# A minibinder interface with a DUF1653 domain-containing protein

The target is a DUF1653 domain-containing protein.

Target sequence: MDDARIKAQKDAQGWASVMAGNVYRHFKGGLYVVQGVAVHSETAELLVIYTSKDDPRKMWARPLEMFVSSVDKKKYPRAKQKKRFEKVKAVRNE

Starting binder: SKKSKREILQELIDAAEDIIDEIKAAAKKFKDDKELRKEFKEMIEDLQGIRDALEKIDPDSMSDAKVKFLKDFLEDYKAQLKKLKKKQ

In silico complex, binder last:
Amino acid sequence: MDDARIKAQKDAQGWASVMAGNVYRHFKGGLYVVQGVAVHSETAELLVIYTSKDDPRKMWARPLEMFVSSVDKKKYPRAKQKKRFEKVKAVRNE
Amino acid sequence: SKKSKREILQELIDAAEDIIDEIKAAAKKFKDDKELRKEFKEMIEDLQGIRDALEKIDPDSMSDAKVKFLKDFLEDYKAQLKKLKKKQ
Repeated sequence: MDDARIKAQKDAQGWASVMAGNVYRHFKGGLYVVQGVAVHSETAELLVIYTSKDDPRKMWARPLEMFVSSVDKKKYPRAKQKKRFEKVKAVRNE
Repeated sequence: SKKSKREILQELIDAAEDIIDEIKAAAKKFKDDKELRKEFKEMIEDLQGIRDALEKIDPDSMSDAKVKFLKDFLEDYKAQLKKLKKKQ
């Protein structure tokens, strides 16, 4: 494992501590639960691993940079959300 | 010149610690309210975990999007504290 992948593993642990277990709303609709943050074994890119809240068998991966980014208002001028994924506040897993 | 990524990350860590200190002060003022103290304790534990997580992140990896996401995340705790302090 090279230095980039070692650093990425530490970053993934930090980001997982912030994000894992939380429910997020995608700006196009839908609720998702972050399961963790993985390191792409070939590129060292951080991937947020998340599931659809209504069907946990639907598992998705998205680059962390894209997960935390803002909605492109030029592409989606009617989007109500500022961020692509917004944490759902005060929502328990029930 | 502009702030370095290390300075920005340190500001986020410091912000988490500042919110922890505010919650601890509030907990002393409302010591007789068991439900509020439980809520404050949970918030402190969450923020301590976040502070520790931020200390692991390589400053050079901090994009503007990541910084904004973390700032918003911390602001949610400040808003929650303000809301809880309004209650008796």

All structures and binding outcomes described here come from computation, and none from experiment.

## Helix 3 and the preceding loop

The first design changes binder alanine 65 to lysine and aspartate 72 to glutamate. Ala65 rests on target Val68, and Asp72 forms a salt bridge with target Lys83. Once these changes are made, the binder is predicted to grip more loosely than the parent sequence, meaning the best design so far. Glu72 keeps the bridge, while Lys65 leaves Val68 for target Glu65 and Ser69. That shift may be the cost, although the changes are not separated.

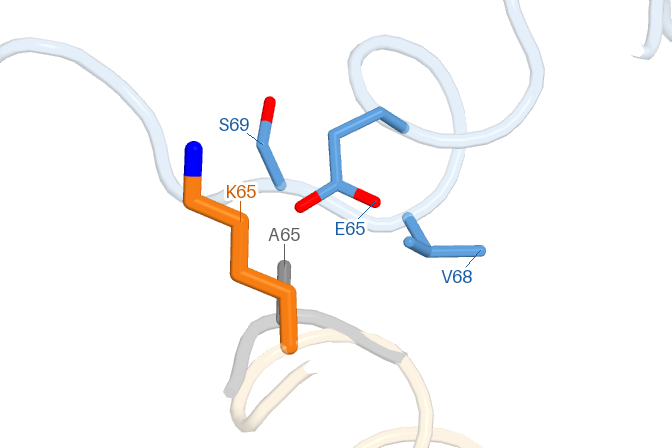
Alanine 65 to lysine beside target Glu65, Val68 and Ser69, with the old side chain gray, the new one orange and target residues blue. Dashes in these pictures mark polar contacts in a single prediction; the description keeps to bonds found in a majority of the models.

Next, isoleucine 57 changes to valine and lysine 66 to leucine. Both original residues touch target Trp15, and Lys66 also reaches Leu64. Swapping in the pair leaves predicted binding about the same, in a different pose. Val57 only grazes target Ser17, while Leu66 lies against Gly14 and Trp15. The parent sequence is retained.

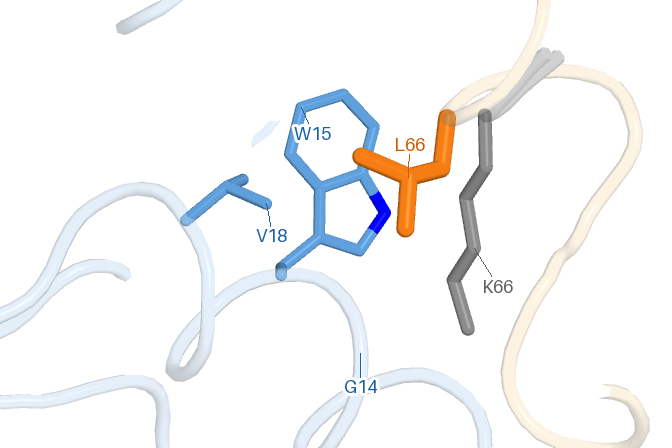
Lysine 66 to leucine near target Gly14, Trp15 and Val18, with the old binder overlaid on the new pose.

Leucine 70, which sits against target Trp15 and Val18, changes to phenylalanine. When the ring is introduced, the modelled complex is weaker. Phe70 keeps the same partners, but binder Phe69 trades target Tyr24 for Val18, suggesting that the extra bulk disturbs neighboring packing.

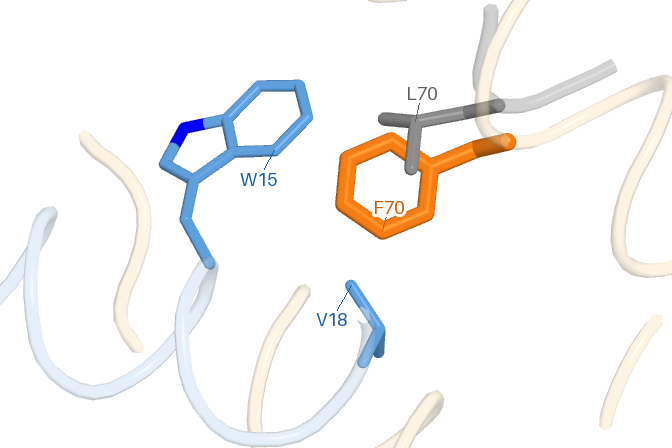
Leucine 70 to phenylalanine beside target Trp15 and Val18.

Another design changes lysine 66 to isoleucine and aspartate 76 to tryptophan. Lys66 contacts target Trp15 and Leu64, whereas Asp76 just brushes Lys89. With both changes made, the predicted grip is far looser. No reliable pose emerges, so contacts cannot explain the loss.

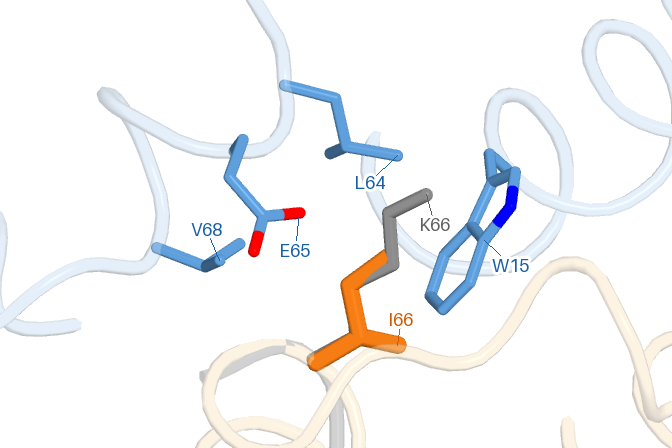
Lysine 66 to isoleucine with target Trp15, Leu64, Glu65 and Val68.

Aspartate 76, at the fringe near target Lys89, then changes to glutamine. This swap is expected to leave an equally good binder, and is not kept. Gln76 skims target Lys87 and Lys89, and binder Ala65 loses touch with Val68. The negative charge at 76 appears to contribute little.

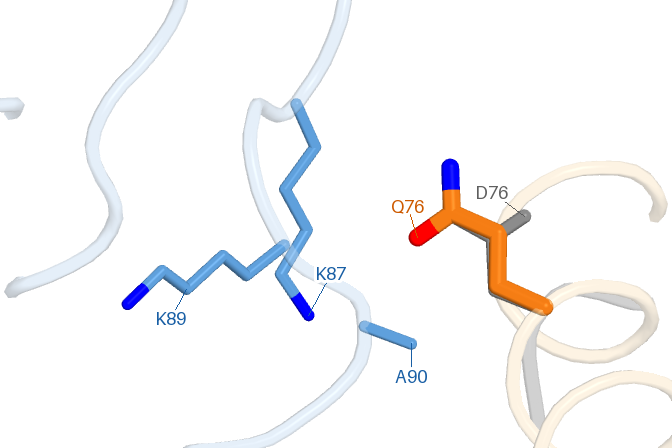
Aspartate 76 to glutamine near target Lys87, Lys89 and Ala90.

The following design changes leucine 70 to threonine, again at the contact with target Trp15 and Val18. When threonine is introduced, the computed complex is far weaker. Thr70 scarcely reaches Trp15. Binder Phe69 and Phe73 lose target Tyr24 and Lys87, respectively, although Ile50 gains Val18 and Ile57 gains Asp11. With phenylalanine also disfavored, the site seems to suit a medium-sized hydrophobic residue.

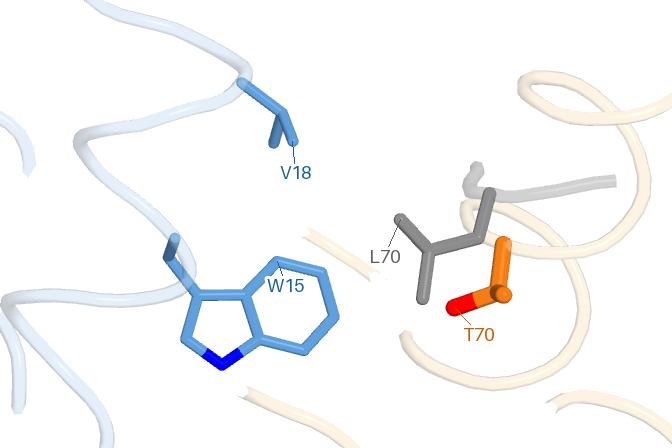
Leucine 70 to threonine beside target Trp15 and Val18.

Alanine 65, against target Val68, changes to valine. Once this change is made, the binder is predicted to hold more loosely than the parent sequence. Val65 touches target Val68 and Ser69, binder Phe69 loses Tyr24, and binder Lys68 approaches the like-charged target Lys83. As with lysine, a larger residue here may keep the helix from seating well.

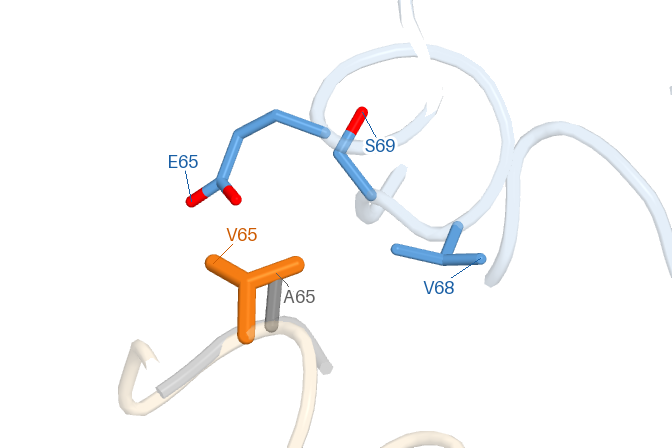
Alanine 65 to valine with target Glu65, Val68 and Ser69.

A further design changes aspartate 72 to histidine and phenylalanine 73 to glutamate. Asp72 pairs with target Lys83, and Phe73 lies on Val18 and Lys87. Swapping these in leaves predicted affinity about level, so the parent sequence stands. His72 touches Lys83 without a salt bridge, while Glu73 forms one with Lys87, perhaps offsetting what is lost.

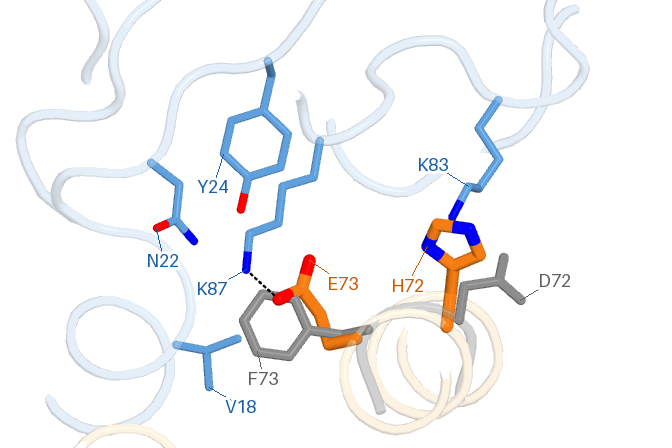
Phenylalanine 73 to glutamate and aspartate 72 to histidine, with target Val18, Asn22, Tyr24, Lys83 and Lys87.

Alanine 53 to isoleucine is then combined with leucine 70 to phenylalanine. Ala53, in helix 2, rests on target Gly14, and Leu70 on Trp15 and Val18. When both are introduced, the complex is predicted to be far weaker, with no dependable pose. Phe70 alone costs less, so Ile53 probably adds to the loss, perhaps by crowding the target helix.

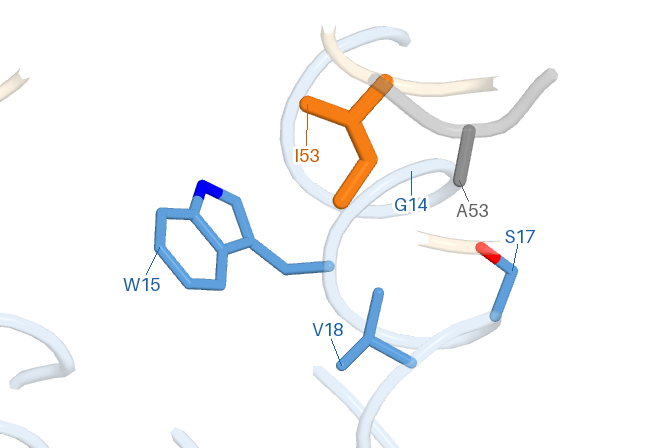
Alanine 53 to isoleucine with target Gly14, Trp15, Ser17 and Val18.

## Polar side chains along helix 3

Binder lysine 68, which lies close to the like-charged target Lys82, changes to glutamate. Once the charge is reversed, the binder is predicted to grip more tightly than the parent sequence. Glu68 lies against target Lys83 and forms a salt bridge with it, so attraction probably replaces repulsion. This design becomes the parent sequence.

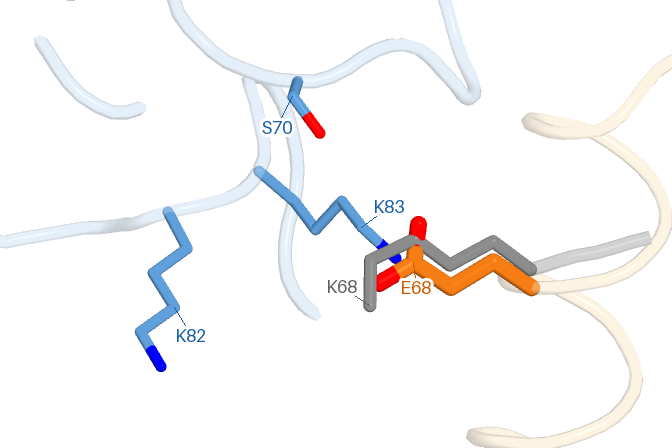
Lysine 68 to glutamate near target Ser70, Lys82 and Lys83.

The next design changes alanine 65 to lysine and lysine 66 to glycine. Ala65 contacts target Val68, and Lys66 covers Trp15 and Leu64. Swapping in both leaves a far weaker predicted binder. Lys65 moves to target Ser69, Gly66 hardly touches Trp15 and Val68, and the Glu68 bridge disappears, although binder Tyr77 gains a hydrogen bond to Lys87. Glycine removes packing and may loosen the helix, but its share of the loss is unresolved.

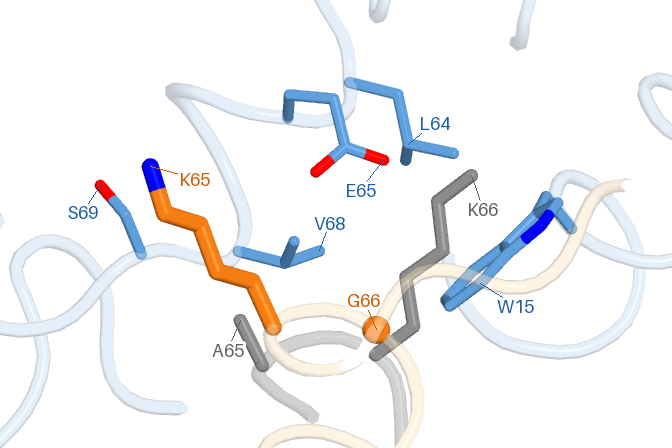
Alanine 65 to lysine and lysine 66 to glycine, with target Trp15, Leu64, Glu65, Val68 and Ser69.

Lysine 66, on target Trp15 and Leu64, changes to methionine. When methionine is introduced, the modelled complex is about as tight, and the change is not kept. Met66 retains those partners and adds target Glu65, while binder Ser61 loses its hydrogen bond to Asp11. Lysine's hydrocarbon stem seems to matter more than its charge.

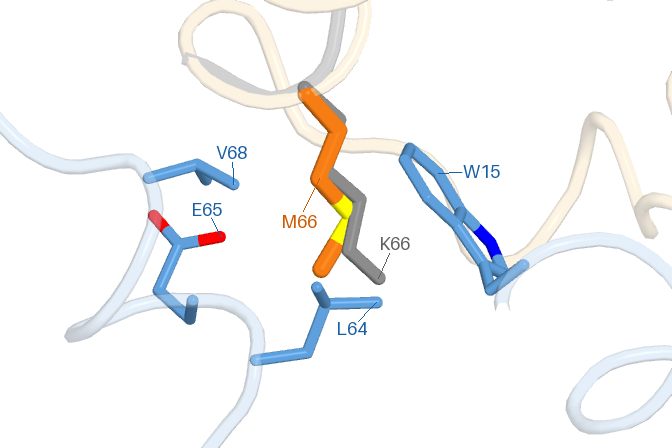
Lysine 66 to methionine beside target Trp15, Leu64, Glu65 and Val68.

Aspartate 60 then changes to proline, and lysine 66 to glutamate. Asp60, in the loop, forms a salt bridge with target Lys7, and Lys66 touches Trp15 and Leu64. Once both changes are made, the computed grip is far looser. Glu66 keeps its partners, but Pro60 makes no lasting contact and binder Asp58 no longer rests on Asp11. The lost bridge, a stiffened loop or a negative charge near target Glu65 could each contribute.

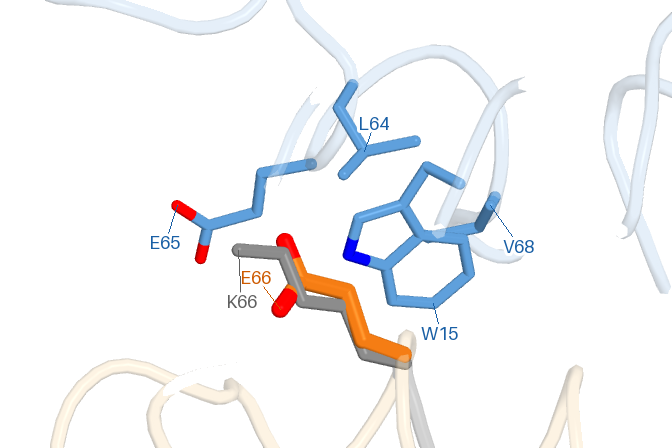
Lysine 66 to glutamate beside target Trp15, Leu64, Glu65 and Val68.

## Helix 2, the loop and the aromatic contacts

Lysine 56, lying along target Lys10, Gln13 and Gly14, changes to methionine. The swap leaves an equally good binder by prediction, and the parent sequence stays. Met56 has the same neighbors, suggesting that a long side chain serves with or without charge.

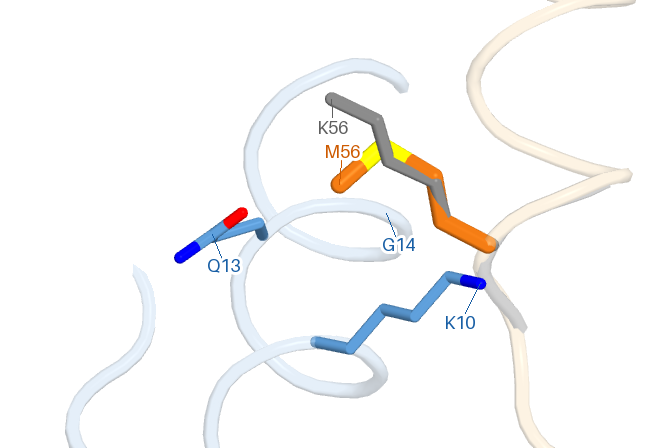
Lysine 56 to methionine along target Lys10, Gln13 and Gly14.

Another design changes alanine 53 to glycine and the binder's own lysine 83 to glutamate. Ala53 sits on target Gly14, while binder Lys83 makes no consistent contact. When these changes are introduced, the predicted complex is tighter. Gly53 lightly touches target Gly14 and Ser17, and Glu83 still has no steady partner. Binder Ile50 gains Val18 and Phe73 gains Tyr24, while Phe69 loses Trp15 and Tyr24, and Ala65 loses Val68. Glycine may let the helices settle differently, or glutamate may complement the target's basic residues at a distance. Neither is tested alone, and both enter the parent sequence.

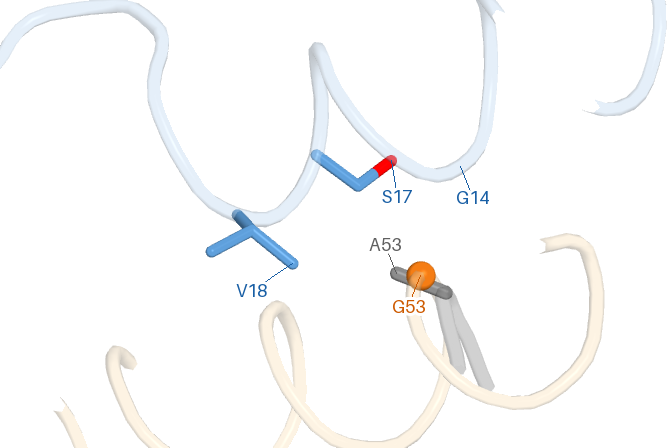
Alanine 53 to glycine with target Gly14, Ser17 and Val18.

In this background, lysine 56, still against target Lys10, Gln13 and Gly14, changes to methionine. Once it is replaced, the binder is expected to grip about as tightly as the parent sequence. Met56 preserves the contacts, again suggesting that the charge is dispensable, and is not carried forward.

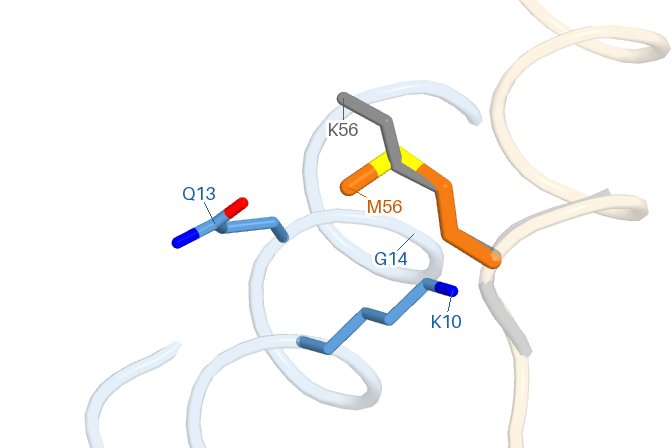
Lysine 56 to methionine in the Gly53 background, beside target Lys10, Gln13 and Gly14.

Aspartate 58 and phenylalanine 69 each change to asparagine. Asp58 forms a salt bridge with target Lys7 and a backbone hydrogen bond to Asp11, lying against that residue despite their like charges. Phe69 contacts Met19 and Val68. Swapping in the asparagines leaves a far weaker predicted binder. Asn58 keeps only the hydrogen bond, Asn69 touches only Val68, and binder Phe73 loses Tyr24. Losing either the bridge or the hydrophobic ring could explain the result.

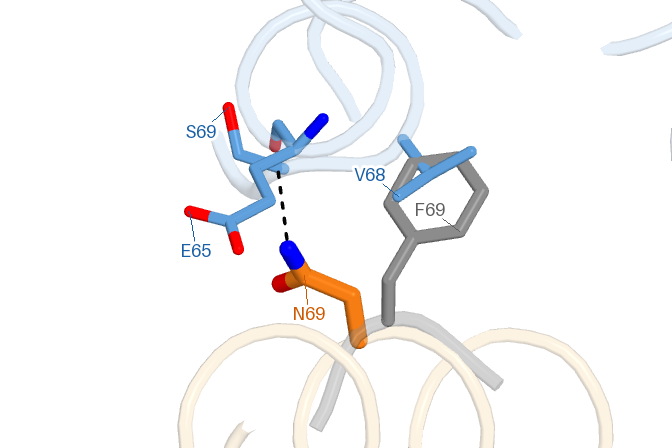
Phenylalanine 69 to asparagine near target Glu65, Val68 and Ser69, with the old binder overlaid on the new pose.

## The interface as a whole

The best design carries lysine 68 to glutamate, alanine 53 to glycine and lysine 83 to glutamate. It is predicted to bind far better than the starting binder, with a confidently modelled interface.

Final binder: SKKSKREILQELIDAAEDIIDEIKAAAKKFKDDKELRKEFKEMIEDLQGIRDGLEKIDPDSMSDAKVEFLKDFLEDYKAQLKELKKKQ

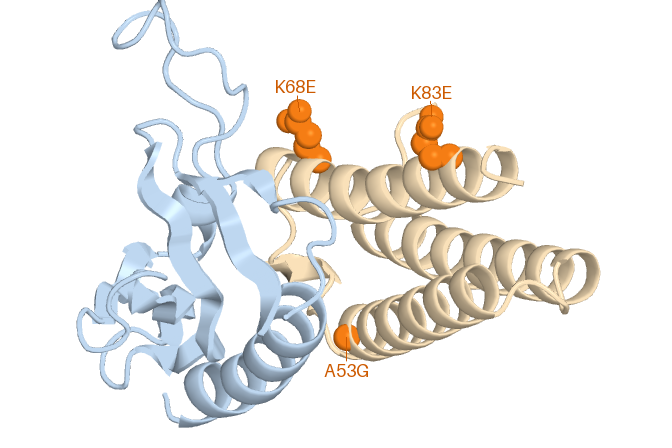
The final complex, with the target pale blue, the binder pale orange and side chains that differ from the start as orange spheres.

The predictions favor a hydrophobic center over target Trp15, Val18, Met19, Tyr24 and Val68, formed by binder Ile50, Ile57, Phe69, Leu70 and Phe73. Position 70 prefers leucine to both phenylalanine and threonine, whereas Phe73 can give way to glutamate, at least alongside His72. Long lysine or methionine side chains suit positions 56 and 66, and small residues appear best at 53 and 65.

Around this center, the models favor acidic residues facing the target's basic ones. Binder Asp58 and Asp60 pair with Lys7, Asp72 with Lys83, and Glu68 now with Lys82. Glu39 and Glu42, never varied, pair with Arg92. Binder Ser61, Ser63 and Tyr77 add hydrogen bonds to target Asp11, Glu65 and Lys87, respectively.

The predictions argue against a positive charge at 68, bulk at 53 or 65, and a small polar residue at 70. They also disfavor, on the evidence of paired changes only, isoleucine, glycine or glutamate at 66, and removing the loop aspartates or the ring at 69.